Side-chain swaps in a nanobody designed against a formylmethanofuran dehydrogenase subunit E domain protein

The target was a formylmethanofuran dehydrogenase subunit E domain-containing protein from Armatimonadota, possibly represented by a single domain. The site was largely helical, with adjoining loop and strand residues, and mixed aromatic, aliphatic and charged side chains.

Target sequence: MEEKALDWESIRGFHGHLGPWLVIGMKIGWAALEELKARPHFGIEVTAWCPDAPPPSCMVDGLQWSTGATYGKRNIVLKPSDAFRVQVRNKDTGETIVATLHPQTPANVKQWFDTLGDEASSQKVWNTPNDELFTLAPSVP

Starting binder, a 113-residue nanobody (VHH): DVQLVESGGGLVQPGGSLRLSCAASESLSSIPVVAWYRQGPGEQRELVAVILSNGAALYADSVKGRFTISRDNAKNMVYLLMSNLRPEDTAVYYCNRYVPGPWGQGTQVTVSS

Here is the predicted structure of the unmutated complex.
């Protein structure tokens, strides 16, 4: 199976544009894979709690791109919520991890989008350290 | 815990090329996401590129089209090939897990005529 290189144009082709919520989803997915030492595509299950409409639901596209969990493979699900939480489970080990957006992150993202537009706000999110966007912790008991 | 050690930095002229290496102390295939970061003088450390265990890669806009990240799991190595270097690429370069562990010494890249 041939390895694939990703770039911003491939992601734009998938999602239709670049956006800050897309990038948040990508960063959460990468962080979760790394913390869990998980196999992308087939070795994970993703549950996303977020509003069930764009722009915030675009986080799910970012999660799909970064983790390889997809709607068609049935290993990612969106659960409508006012919260912003992502749970990722490593299917090989049973370990789970939860990313929770800081309370200020949704408002900050909206402000960046409103002032900078799609492209520049996506780059702002890329350049923002993860710990300023979300916390990442093992599943609570 | 996997240790990641950077090397390959140096002094290079504008327009030149340089390849940085990142050696893993154990199996690289157990590290799903490896990243290169850099820190210029007086600047915050920034994410330059990420590469997943399957070879998928993504780059900061500032280096897109000029830098290539790759991984060789058999050799436990990650590389950053930097082409068409500019003075603004001058920085200490670090490799780490995407969720960073302790930072190493890094490797200095200086682009100067």
């Amino acid at each position: 199976m041939e390895e694939k290189a990703l770039d911003w144009e491939s992601i734009r082709g998938f999602h239709g544009h670049l956006g800050p919520w897309l990038v948040i989803g990508m960063k959460i997915g990468w962080a979760a894979l790394e913390e869990l030492k998980a196999r992308p595509h087939f070795g994970i299950e993703v549950t996303a709690w977020c509003p069930d409409a764009p722009p915030p639901s675009c986080m799910v596209d970012g999660l799909q791109w970064s983790t390889g969990a997809t709607y068609g493979k049935r290993n990612i699900v969106l659960k409508p919520s006012d919260a912003f939480r992502v749970q990722v489970r490593n299917k090989d080990t049973g370990e789970t991890i939860v990313a929770t957006l800081h309370p200020q992150t949704p408002a900050n993202v909206k402000q960046w989008f409103d002032t900078l537009g799609d492209e520049a706000s996506s780059q702002k999110v890329w350049n923002t350290p993860n710990d300023e966007l979300f916390t990442l912790a093992p599943s609570v008991p | 815990d996997v240790q990641l050690v950077e090397s390959g930095g140096g002094l290079v002229q504008p327009g030149g090329s340089l390849r940085l290496s990142c050696a893993a102390s154990e199996s690289l295939s157990s590290i799903p996401v490896v990243a290169w970061y850099r820190q210029g003088p007086g600047e915050q450390r920034e994410l330059v590129a990420v590469i997943l265990s399957n070879g998928a890669a993504l780059y900061a806009d500032s280096v897109k089209g000029r830098f290539t990240i790759s991984r060789d799991n058999a050799k436990n190595m990650v590389y950053l090939l930097m082409s068409n270097l500019r003075p603004e690429d001058t920085a200490v370069y670090y490799c780490n897990r995407y969720v960073p562990g302790p930072w190493g010494q890094g490797t200095q890249v200086t682009v100067s005529s």

All structures and binding effects were computed with a model, and none was measured. Residues were numbered sequentially along each chain, not by an antibody scheme. Each candidate was made by swapping binder residues in the best design so far, termed the template, and was compared with that design. The model could not reliably place the starting binder on the target.

1. Per the model, L58M+Y59A probably enhanced recognition of the target, and by a large margin. The binder now had a defined placement, with M58 in CDR2 lying against target D7, W8, M26, W30 and W126, and the backbone of A59 hydrogen-bonding to target W8. A flexible, nonpolar methionine plausibly suited this tryptophan-rich patch, although removal of the bulky tyrosine may also have mattered. The candidate became the template.

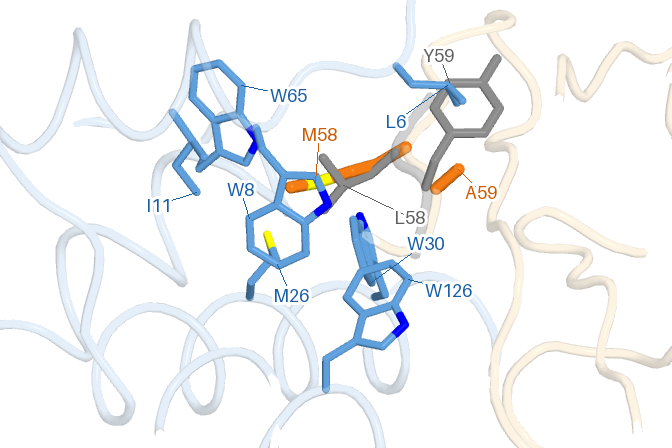
L58M+Y59A is shown near target W8, M26, W30 and W126, with old side chains in gray, new ones in orange and target residues in blue. Dashes in these pictures mark polar contacts in a single prediction; some don't hold up in repeat predictions, and the text doesn't count them.

2. Our model estimated that P32Y+V50I+Y98F boosted binding. In CDR1, P32 had rested on target L33, E34 and K37, whereas Y32 lay against L33 and A38, hydrogen-bonding to the A38 backbone and, through its own backbone, to E34. Binder position 50 moved from target W30 to L6 and W126. In CDR3, F98 kept target K27 and W30, exchanged A31 and E34 for W126, and bonded to N130 through its backbone instead of a hydroxyl. The binder shifted, bringing framework Y37 and R45 onto target P129 and moving the backbone bond of binder L47 from target W126 to N127, while binder V33 and L52 left target E34 and W30, respectively. No single swap could be credited, and all three were carried forward.

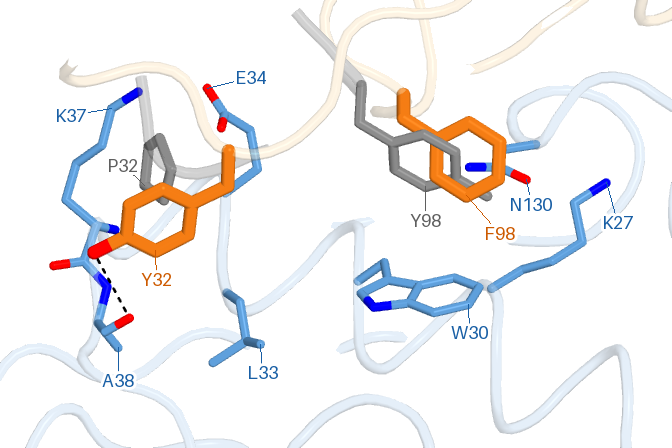
P32Y and Y98F are shown with target K27, W30, L33, E34, A38 and N130.

3. For Y32K+I50V+F98Y, predicted affinity was similar to that of the template. Binder K32 kept the backbone bond to target E34 but lay against K37 instead of L33 and A38. The restored V50 returned to target W30, Y98 regained its side-chain bond to target N130, and the binder shifted, giving up its framework contacts with target P129. The two arrangements appeared to offer comparable sets of contacts, and the template was kept.

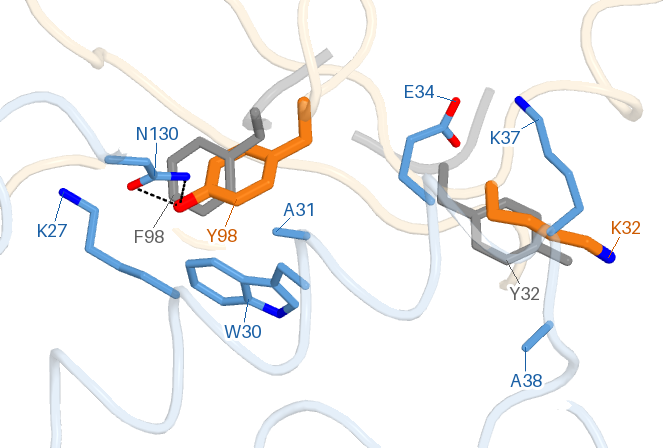
Y32K and F98Y are shown with target K27, W30, E34, K37 and N130.

4. Y32L+L52F was predicted to make the nanobody bind the target better. Binder L32 gave up target A38, kept L33 and the backbone bond to E34, and added E3 and W30. Binder L52 had touched target M1 and L6, whereas F52 covered L6 and W30, and binder I50 lost its contact with L6. Both new side chains thus reached target W30, suggesting that fuller nonpolar burial of this ring was favorable. Both swaps entered the template.

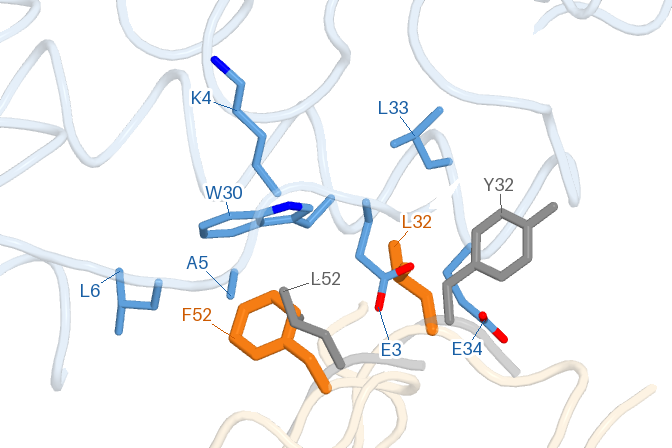
Y32L+L52F is shown with target E3, L6, W30, L33 and E34.

5. Given I50T+F98L+V99T, the model expected greatly diminished binding. No reliable placement remained. In the template, binder I50 had touched target W126, binder F98 had spanned target K27, W30 and W126, and binder V99 had rested on target A31, E34 and E35. Introducing two hydroxyls while removing an aromatic ring probably disrupted this packing, although the individual effects were unresolved. The swaps were discarded.

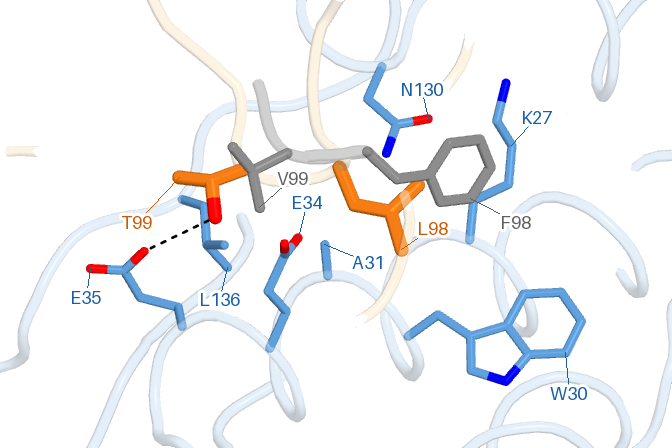
F98L and V99T are shown with target K27, W30, A31, E34 and E35.

6. According to the model, A56P+P100I probably impaired recognition severely. Binder position 56 remained marginal, grazing target E3 instead of A5. Binder I100 met the same target residues as P100 had (N130, D131, F134 and L136), so the contacts did not explain the drop. Adding one proline and removing another may have altered the conformations preferred by CDR2 and CDR3. The template was unchanged.

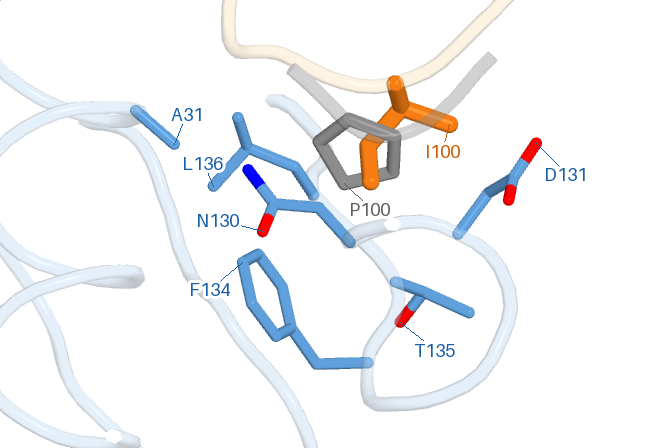
P100I is shown with target N130, D131, F134 and L136.

7. Our model estimated that S30L+F98I sharply diminished binding. The backbone of binder S30 had bonded to target K37, but L30 made no persistent contact. Binder I98 kept the backbone bond to target N130 and the contact with W30, but met A31 and E34 in place of K27 and W126. Binder L32 also slid from target L33 to E34. The shorter, branched isoleucine was probably unable to bridge the two tryptophans, and the lost CDR1 bond may have added to the cost. Neither swap was retained.

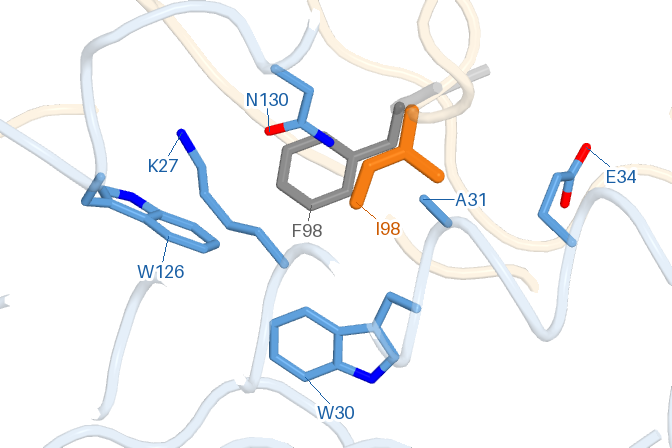
F98I is shown with target K27, W30, A31, E34, W126 and N130.

8. For F52Y+S53V, computed affinity was far lower than that of the template. The model no longer settled on a binding position. Binder F52 had lain against target L6 and W30, and binder S53 had hydrogen-bonded to target E3. Valine lacks the hydroxyl for that bond, while tyrosine would bring a hydroxyl toward a nonpolar patch, so either swap could have been responsible. The template stood.

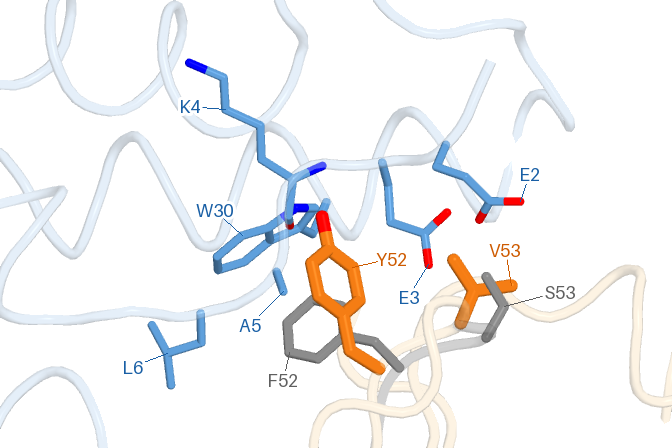
F52Y+S53V is laid onto the template's pose beside target E3, L6 and W30.

9. I31K+S53Y+P100H was predicted to make the nanobody bind much worse. Binder position 31 stayed peripheral, and Y53 only brushed target M1 and E2, without the serine's bond to E3. Binder H100 lay against target E35, away from the proline's seat on N130, D131, F134 and L136. The binder shifted and lost its CDR1 backbone bonds to target K37 and E34. New contacts from binder A56 to target E3 and from binder V99 to target N130 evidently did not compensate. The larger rings may have fitted poorly, and the candidate was set aside.

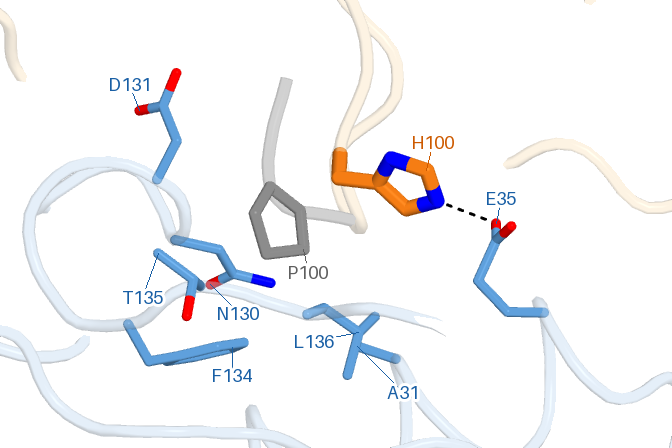
P100H is shown with target E35, N130, D131, F134 and L136.

10. With A56D+F98Q, the model expected substantially weaker binding. Binder D56 lay against target L6, where alanine had only skimmed A5. Binder Q98 bonded to target N130 through both backbone and side chain and touched A31, but left K27, W30 and W126. Binder V33 gained a backbone bond to target E34, while binder S30 lost its bond to target K37. The added polar contacts apparently could not replace aromatic packing, and a carboxylate beside leucine may also have been costly. The swaps were dropped.

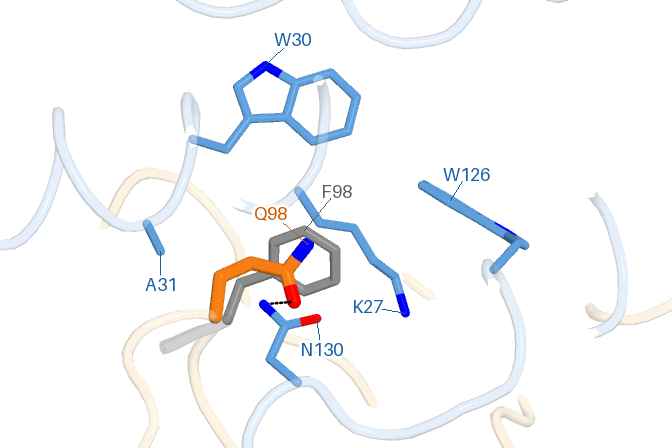
F98Q is shown with target K27, W30, A31, W126 and N130.

11. Per the model, S30G+S53W probably impaired recognition of the target. Binder G30 preserved the backbone bond to target K37, which required no side chain. Binder W53 lost the serine's hydrogen bond to target E3 and found no lasting partner. That loss was a plausible cause, although glycine could also have loosened CDR1. The template was retained.

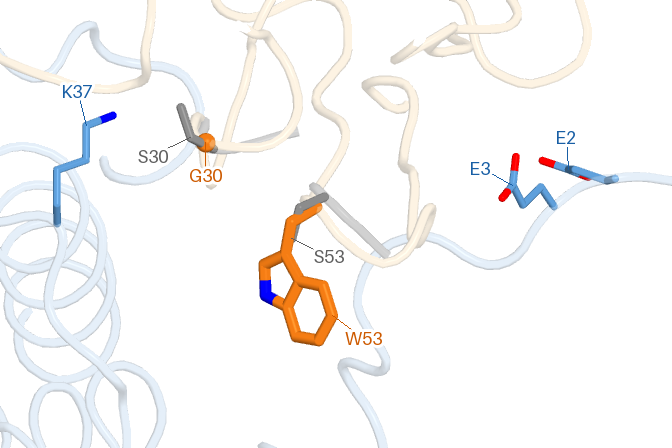
S30G+S53W is shown with target E2, E3 and K37.

12. Our model estimated that R97G+P100R greatly reduced binding. The binder could not be positioned with confidence. Binder R97 had formed salt bridges with target E34 and E35, despite lying near the like-charged K37, and glycine could form neither. An arginine in place of binder P100, which had nestled against target F134 and L136, did not make up for this and may itself have been too large and polar. Neither swap was kept.

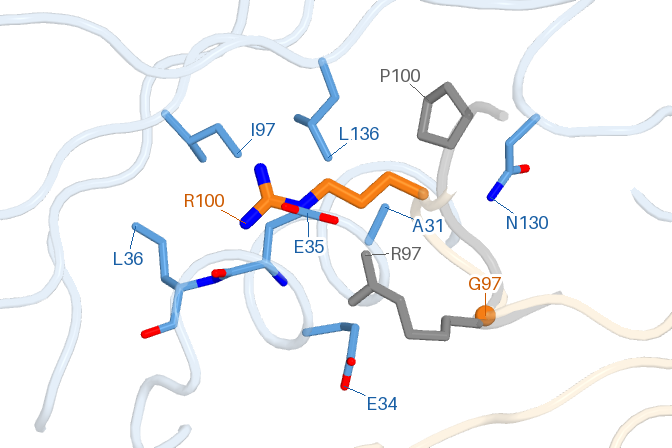
R97G+P100R is laid onto the template's pose beside target E34, E35, N130 and L136.

13. For S30Q+R97Y, modelled affinity fell far below that of the template. Again, no dependable placement emerged. Tyrosine could not reproduce the charge pairing of binder R97 with target E34 and E35, and the fate of the backbone bond from binder position 30 to target K37 was unknown. Together with candidate 12, this pointed to a need for the arginine, although it was never swapped alone. The template remained in place.

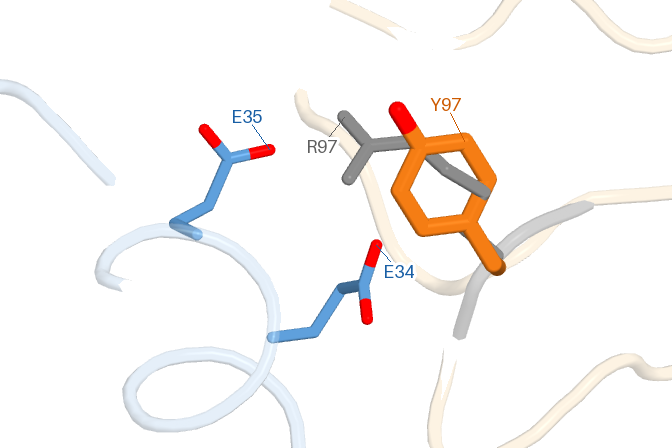
R97Y is laid onto the template's pose beside target E34 and E35.

14. I50L+F98Y was predicted to make the nanobody bind far worse. Binder L50 still touched target W126. Binder Y98 kept target K27, W30 and the backbone bond to N130, but leaned on N130 instead of W126. These modest changes did not account for the size of the drop. Tyrosine had been tolerated in candidate 3 alongside binder K32, V50 and L52, so either its effect depended on context or the altered branching at position 50 was costly. The swaps were not adopted.

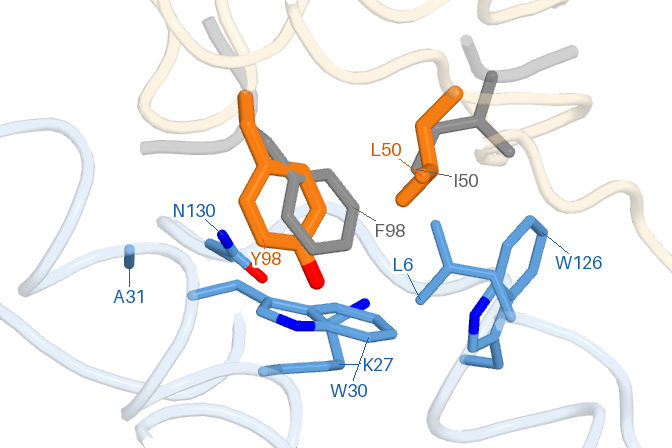
I50L+F98Y is shown with target L6, K27, W30, W126 and N130.

15. Given L32K+F52L, the model expected diminished binding. Binder K32 lay along target L33, E34, K37 and A38, keeping the backbone bond to E34 and adding a bond to the A38 backbone, but it left E3 and W30. Binder L52 retained target L6 and also lost W30. This mirrored candidate 4 and supported the inference that covering target W30 mattered more than an extra polar contact. The template was kept.

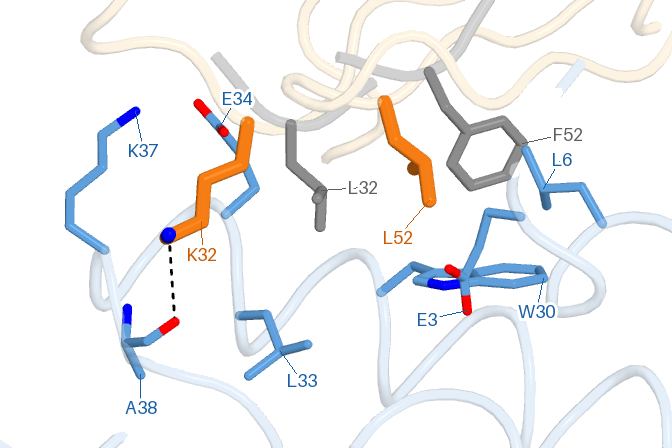
L32K+F52L is shown with target L6, W30, L33, E34, K37 and A38.

The best design overall was candidate 4, which differed from the start by P32L+V50I+L52F+L58M+Y59A+Y98F. It had a confidently modelled interface and was predicted to bind far better than the starting nanobody.

Final sequence: DVQLVESGGGLVQPGGSLRLSCAASESLSSILVVAWYRQGPGEQRELVAIIFSNGAAMAADSVKGRFTISRDNAKNMVYLLMSNLRPEDTAVYYCNRFVPGPWGQGTQVTVSS

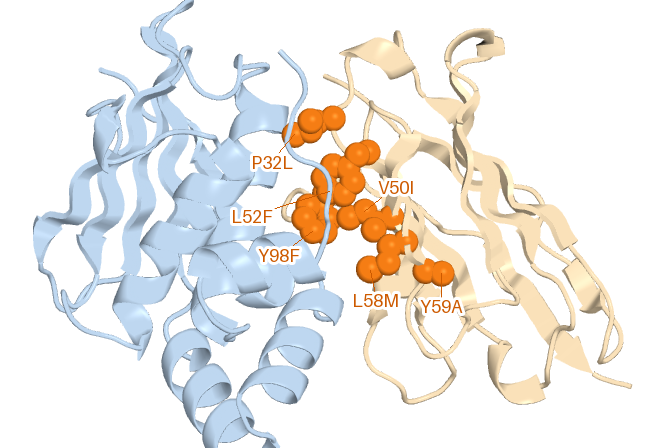
The whole final complex is shown with the target in pale blue, the binder in pale orange and the side chains that differ from the start as orange spheres.

Taken together, the predictions favored nonpolar coverage of target L6, W8, W30 and W126, supplied by leucine at binder position 32, isoleucine at 50, methionine at 58 and phenylalanines at 52 and 98. Around this core, they favored a positive charge at binder 97 facing target E34 and E35, a small hydrogen-bonding side chain at binder 53 facing target E3, and the compact binder residues V99 and P100, the latter seated by target F134 and L136. Backbone hydrogen bonds from binder positions 30, 32, 47 and 98, with framework Y37, R45 and W103 on target P129, completed the interface. Because swaps were always combined, each positional preference remained an inference. The predictions disfavored combinations that reduced coverage of the target tryptophans, put a non-aromatic residue at binder 98, or replaced binder S53, R97 or P100, and even conservative pairs of swaps in the core could be costly.